# A minibinder against ribosomal protein uL16

The starting design was a 75-residue minibinder with a helical front portion followed by two strands, and it had no dependable placement on its target, large ribosomal subunit protein uL16 from Lachnospira eligens.

Target sequence: MLLPKRVKHRRQFRGSMAGKATRGNKITNGEFGIVATEPCWIKSNQIEAARVAMTRYIKRGGKVFIKIFPDKPVTGKPIGVRMGKGKGNLECWVAVVKPGRVMFEISGVAEETAREALRLATHKLPCKCKIVSRADLEGGDNSEN

Starting design: DDEEEAQLLARAYAAFFGDDLSLGELSPEELAILRRLGVDPSDPRFLPALSRRGYTMYEEQNEDGRWVLRVEKDQ

All structures and outcomes here were computed, so better and worse describe predicted interfaces and not measured affinities. Each step made one or more mutations in the reference, meaning the best binder up to that point.

## The first helix and the two strands

Step 1 put alanine in place of Tyr13 in the first helix and glutamine in place of Glu72 in the second strand. Without a settled pose, neither old residue had contacts to assign. I'd call the pair a predicted winner for binding, and it became the reference. The binder now had a pose, in which Ala13 made no lasting contact and Gln72 grazed the target's Asn29, Lys63 and Phe65. Removing a bulky ring may have let the surfaces meet, but the two mutations were never tested apart.

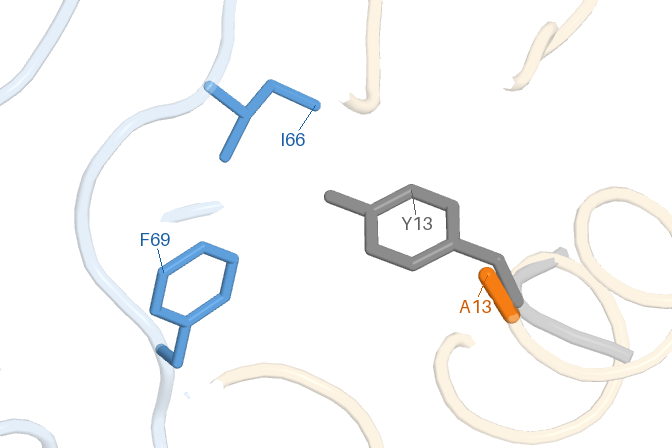
Alanine in place of Tyr13 near the target's Ile66 and Phe69, with the old side chain gray, the new one orange and target residues blue. Here and below, any dashes link polar atoms that lie close in one sampled model; the text counts only contacts that most of the models share.

Step 2 introduced arginine in place of Phe16, proline in place of Leu23, asparagine in place of Arg45 and alanine in place of Val68. Phe16 had rested on the target's Pro70 and Trp93, Arg45 had brushed its Asp71, and the other two had no regular contact. The binder bearing these mutations underperformed the reference in the prediction. It could no longer be placed reliably. Trading an aromatic ring for a charge on a nonpolar patch is a plausible cause, though any of the four could have contributed.

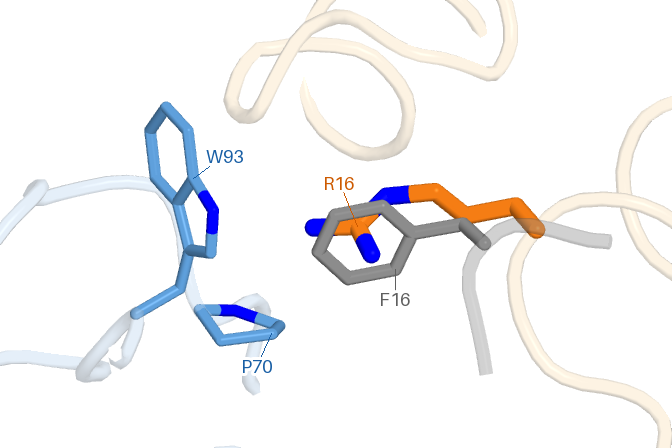
Arginine in place of Phe16, laid onto the earlier pose, with the target's Pro70 and Trp93.

Step 3 tried tyrosine in place of Met57, a first-strand residue that formed a backbone hydrogen bond with the target's Ile66 and lay against Ile66 and Phe69. The prediction flagged a possible affinity loss. No dependable pose remained, suggesting that a rigid ring fitted poorly where flexible methionine had let the two backbones meet.

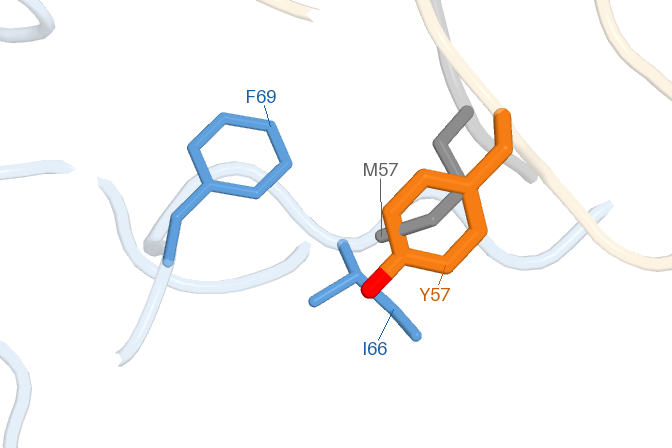
Tyrosine in place of Met57, with the target's Ile66 and Phe69.

Step 4 combined leucine in place of Ala6, isoleucine in place of Met57, glutamate in place of Asp64 and isoleucine in place of Leu69. Besides Met57's contacts with the target's Ile66 and Phe69, only Leu69 touched anything, lightly meeting that same Ile66. After these mutations the binder was predicted to bind tighter, and all four were carried forward. Ile57 kept the backbone bond and the Phe69 contact, the other three had no lasting contacts, and the binder's Phe17 now met the target's Ile66. Isoleucine's liking for strands may have helped, but its share was not isolated.

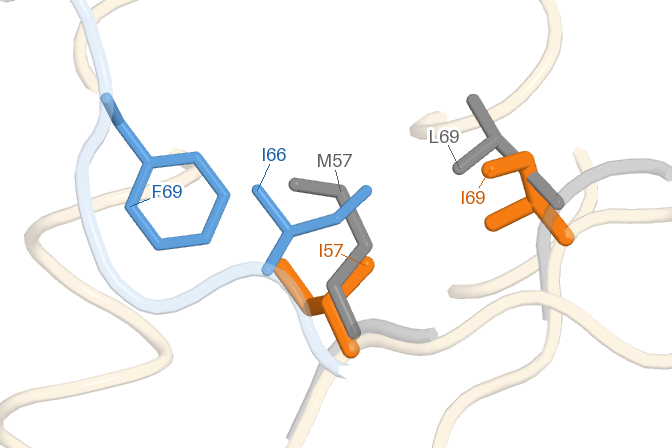
Isoleucine in place of both Met57 and Leu69, with the target's Ile66 and Phe69.

## The surface around the target's Phe69, Asp71 and Trp93

Step 5 placed lysine in place of Arg45, a loop residue lying against the target's Asp71 and Trp93, and tryptophan in place of Ile57, which had bonded to the target's Ile66 and touched its Phe69. With this pair, modelled affinity would probably decrease. The pose moved: Lys45 kept only Asp71, and Trp57 leaned on Ile66 without the backbone bond. The binder's Phe16 traded the target's Pro70 for Phe69, while its Phe17 and Trp67 each lost a contact. As in step 3, a large ring at 57 seemed to disturb strand pairing, though lysine may have added to the loss.

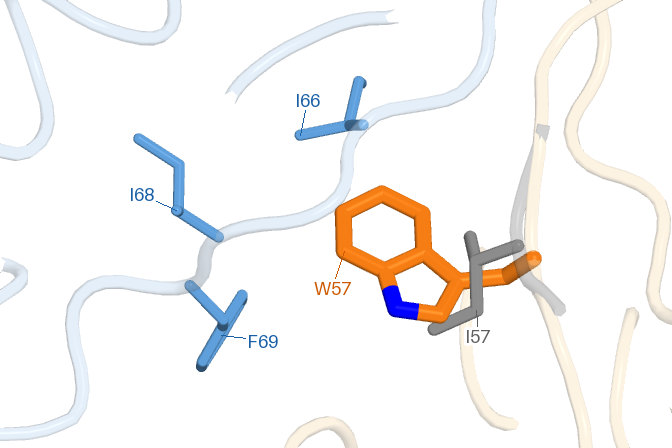
Tryptophan in place of Ile57, with the target's Ile66, Ile68 and Phe69.

Step 6 used glutamate in place of Arg45 and histidine in place of Leu47. The arginine had touched the target's Asp71 and Trp93, and the leucine, in the third helix, its Phe69. This set's computed standing was far below the reference. In a shifted pose, His47 still met Phe69, but Glu45 only skimmed Asp71 and left Trp93. An acid beside an acid and a more polar partner for Phe69 were both plausible liabilities.

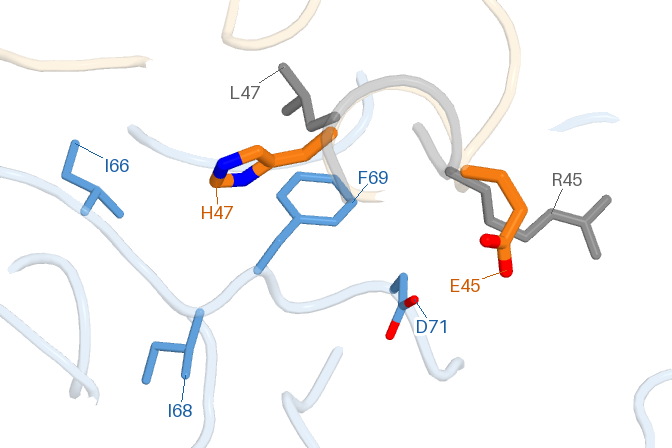
Histidine in place of Leu47 and glutamate in place of Arg45, with the old binder laid onto the new pose beside the target's Ile66, Ile68, Phe69 and Asp71.

Step 7 tested alanine in place of Pro48, which had sat against the target's Phe69 and Asp71. I'd call this a predicted winner for binding, and it joined the reference. Ala48 touched only Asp71. The binder's Phe16 left the target's Pro70, while its Gln61 gained a hydrogen bond to the backbone of the target's Ile58. Relieving proline's constraint on the third helix may have let the binder settle differently.

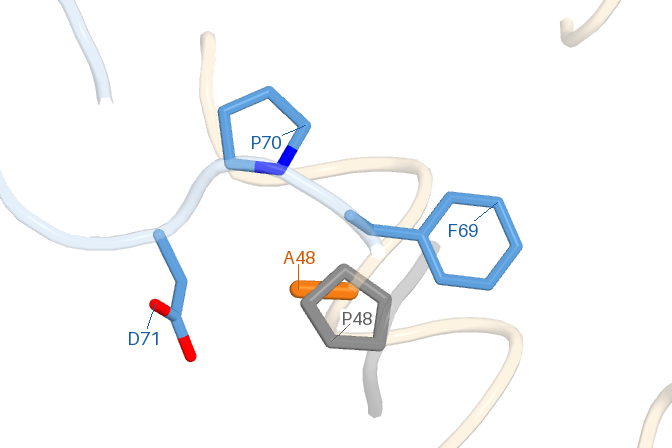
Alanine in place of Pro48, with the target's Phe69, Pro70 and Asp71.

Step 8 brought alanine in place of Pro44, glutamine in place of Arg45, glycine in place of Ser51 and asparagine in place of Gln72. On the target, Pro44 had touched Trp93, Arg45 Asp71 and Trp93, and Ser51 Phe69, while Gln72 had grazed Asn29 and Phe65. The binder bearing this set was predicted to underperform the reference by a wide margin. Ala44 kept Trp93 and Gln45 kept only Asp71, while Gly51 and Asn72 lost steady contact. The binder's Phe17 left the target's Arg51, and Gln61's new bond disappeared. Four smaller side chains probably thinned the interface, with no single culprit identifiable.

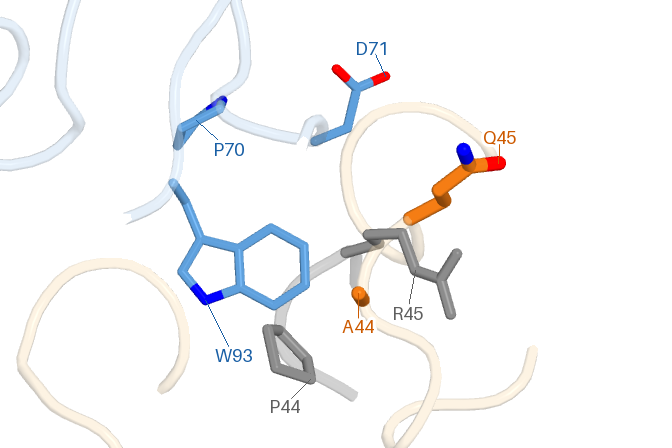
Glutamine in place of Arg45 and alanine in place of Pro44, with the target's Pro70, Asp71 and Trp93.

## The paired strands and the neighbouring patch

Step 9 made four mutations: glutamine in place of Leu47, arginine in place of Tyr58, glutamine in place of Glu59 and asparagine in place of Gln61. Leu47 had met the target's Phe69, and Tyr58 its Lys63 and Phe65. Glu59 had formed a salt bridge with the target's Arg51 and a backbone bond with its Val64. Gln61 had touched the target's Arg60 and bonded to the backbone of its Ile58 and Lys59. The prediction flagged a possible large affinity loss. The binder had no reliable pose, perhaps because so many contacts were disturbed together and a positive charge was brought near the target's Lys63.

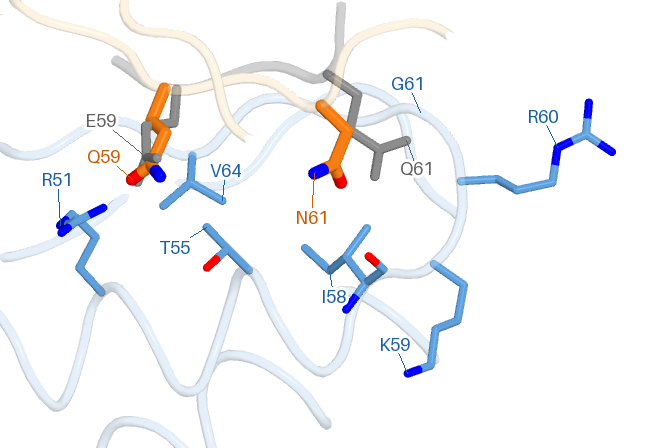
Glutamine in place of Glu59 and asparagine in place of Gln61, laid onto the earlier pose, with the target's Arg51, Thr55, Ile58 to Gly61 and Val64.

Step 10 put threonine in place of Tyr58, whose ring had lain against the target's Lys63 and Phe65. After this mutation the binder was expected to bind much more loosely. Thr58 touched the same two residues, and contacts appeared elsewhere, including a salt bridge from the binder's Glu60 to Lys63. However, the binder's Arg45, Thr56 and Ile57 lost the target's Asp71, Phe65 and Phe69, respectively. A small side chain probably could not supply the ring's broad surface.

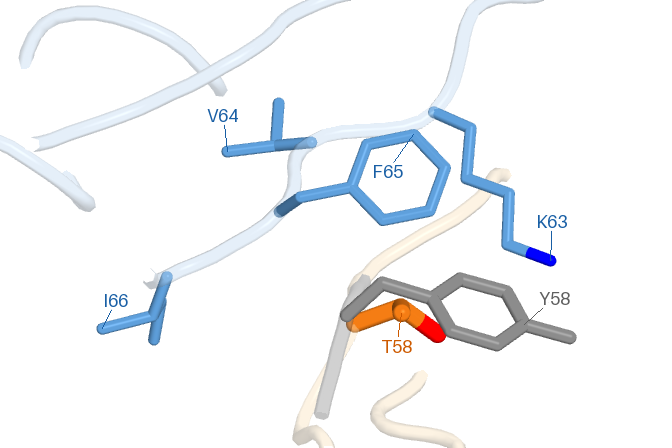
Threonine in place of Tyr58, with the target's Lys63, Val64, Phe65 and Ile66.

Step 11 tried lysine in place of Ile57, which still bonded to the backbone of the target's Ile66 and touched its Phe69. With lysine there, predicted affinity would probably fall sharply. The binder shifted, and Lys57 lost both contacts, only brushing the target's Leu2 and Phe65. The binder's Phe17, Arg45 and Ala48 also lost contacts. The likely reason was the cost of holding a charge in a nonpolar site.

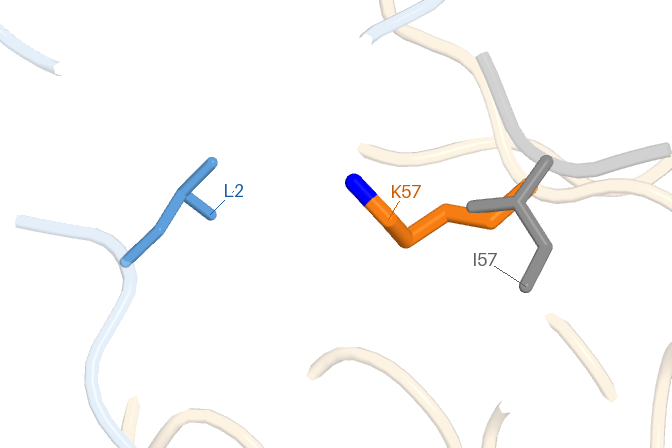
Lysine in place of Ile57, with the old binder laid onto the new pose and the target's Leu2 drawn.

Step 12 tested glutamine in place of Leu47 alone, where leucine had rested on the target's Phe69. The variant's predicted standing was far beneath the reference. Gln47 still reached Phe69, but the binder's Ile57 no longer did, and its Phe17 left the target's Arg51. A polar amide probably made a poor cover for this ring, consistent with steps 6 and 9.

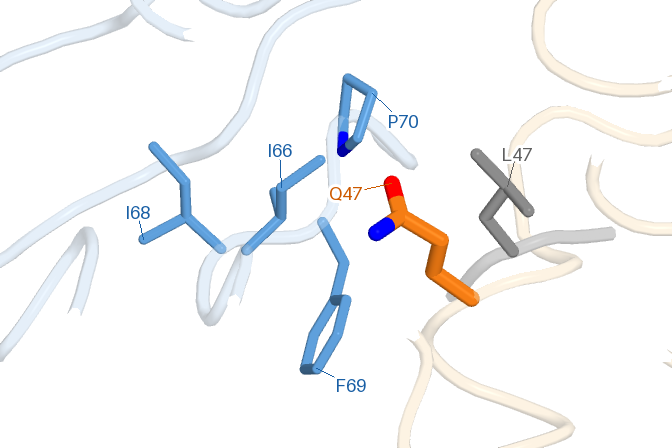
Glutamine in place of Leu47, with the target's Ile66, Ile68, Phe69 and Pro70.

Step 13 introduced tyrosine in place of Pro44, which had lain on the target's Trp93. I'd call it a heavy loser for predicted binding. Tyr44 kept that contact, but the binder's Gln61 lost its bond to the target's Ile58, and its Trp67 left the target's Gly62. The local contacts did not explain the loss; proline may have been holding the loop in shape.

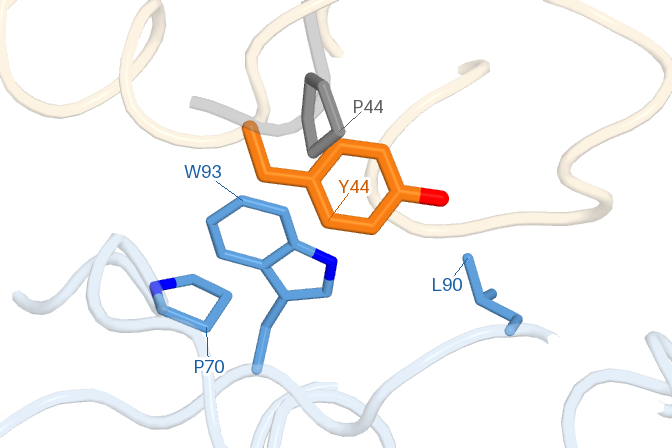
Tyrosine in place of Pro44, with the target's Pro70, Leu90 and Trp93.

Step 14 combined glutamine in place of Ala48, alanine in place of Tyr58, leucine in place of Glu60 and histidine in place of Gln75. On the target, Ala48 had touched Asp71, Tyr58 Lys63 and Phe65, and Glu60 Lys63, while Gln75 had no regular partner. The binder bearing them fell far short of the reference in the prediction. No trustworthy pose emerged. Step 10 made the missing ring at 58 a suspect, although the other mutations could also have mattered.

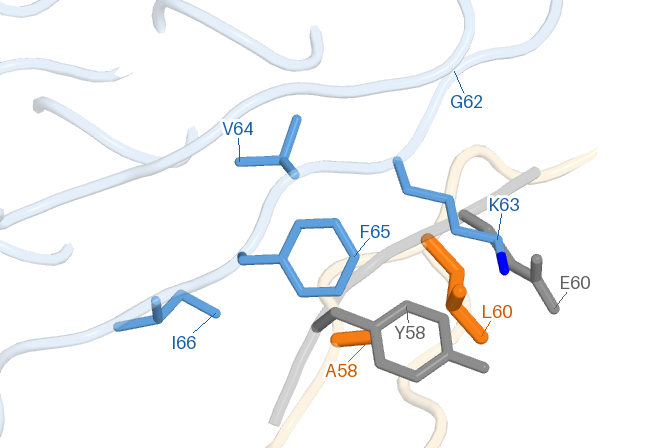
Alanine in place of Tyr58 and leucine in place of Glu60, laid onto the earlier pose, with the target's Gly62 to Ile66.

Step 15 put tryptophan in place of Glu59, which had the salt bridge to the target's Arg51 and the backbone bond to its Val64. The prediction flagged a possible affinity gain, and the mutation was kept. Trp59 preserved the backbone bond and lay against the target's Arg51 and Ile66. The binder's Phe17 left Arg51, and its Ile57 lost both the Ile66 bond and the Phe69 contact. A broad ring spanning an arginine and a nonpolar side chain apparently outweighed those losses and the salt bridge.

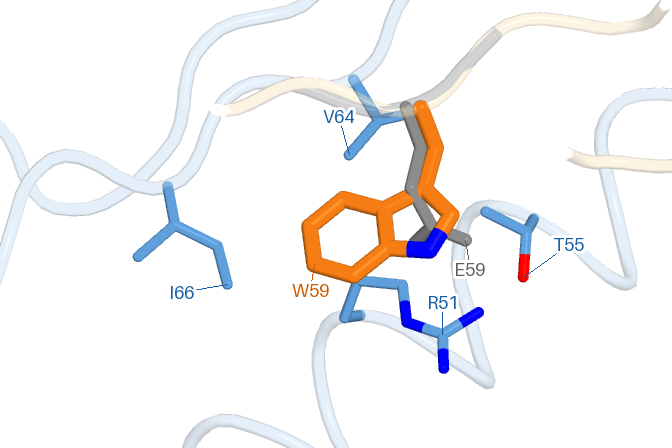
Tryptophan in place of Glu59, with the target's Arg51, Thr55, Val64 and Ile66.

Step 16 used aspartate in place of Arg45, asparagine in place of Ile57, phenylalanine in place of Tyr58 and aspartate in place of Glu60. Arg45 had touched the target's Asp71 and Trp93, and Ile57 by now only skimmed its Val64, Phe65 and Ile66. Tyr58 had met the target's Lys63 and Phe65, and Glu60 that same lysine. After these mutations the binder was modelled to bind far more loosely. Phe58 kept both contacts and Asp60 added a salt bridge to Lys63, but Asp45 merely grazed Asp71 and Asn57 had no lasting contact. The acid at 45 and the polar residue at 57 were the likelier causes, though neither was isolated.

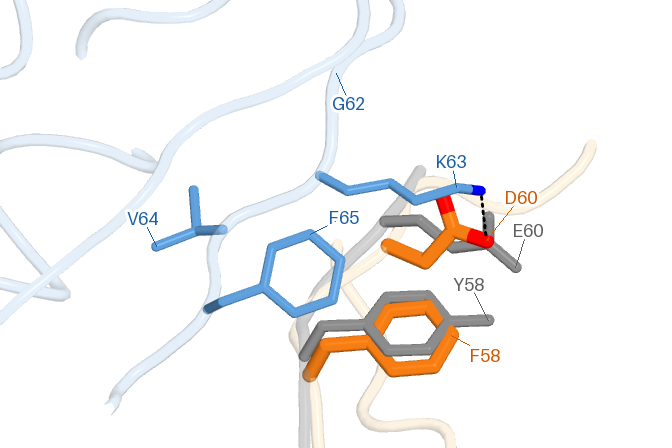
Phenylalanine in place of Tyr58 and aspartate in place of Glu60, with the target's Gly62, Lys63, Val64 and Phe65.

## The whole interface

The best design came from step 15 and carried the mutations of steps 1, 4, 7 and 15. It ranked far above the start, with a confidently predicted interface.

Final design: DDEEELQLLARAAAAFFGDDLSLGELSPEELAILRRLGVDPSDPRFLAALSRRGYTIYWEQNEEGRWVIRVQKDQ

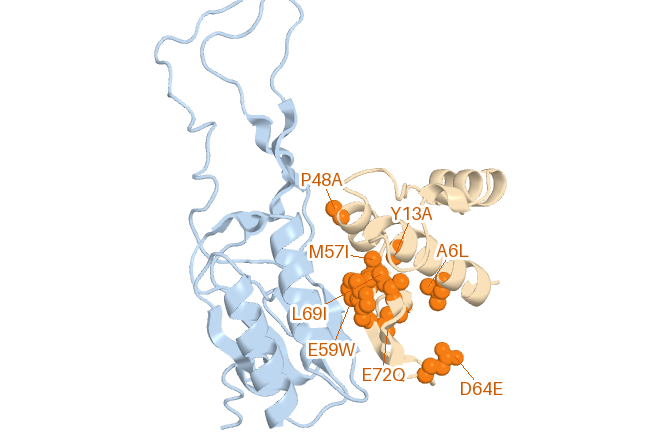
The final complex, with the target pale blue, the binder pale orange and side chains that differ from the start as orange spheres.

The predictions favored a binder strand paired with the target at Val64, carrying an aromatic ring at binder position 58 for the target's Lys63 and Phe65, and tryptophan at 59 for its Arg51 and Ile66. Position 57 fared best with a medium aliphatic side chain. Nearby, the binder's Gln61 and Trp67 bonded to the backbone of the target's Gly61 and Thr55, respectively, and its Phe17 covered the target's Glu48 and Ile66, though these three were never varied alone.

On the neighbouring patch, the predictions favored a binder with leucine at 47 against the target's Phe69, proline at 44 against its Trp93, and alanine over proline at 48. The binder's Arg45 spanned the target's Asp71 and Trp93, and every variant replacing it ranked lower, always alongside other mutations.

The predictions argued against rings or polar groups at binder position 57, polar residues at 47, small ones at 58, tyrosine at 44 and, less certainly, acids at 45. New salt bridges did not rescue variants that lost packing. One possible liability remained untested: the binder's Asp19 sat close to the like charge of the target's Glu48.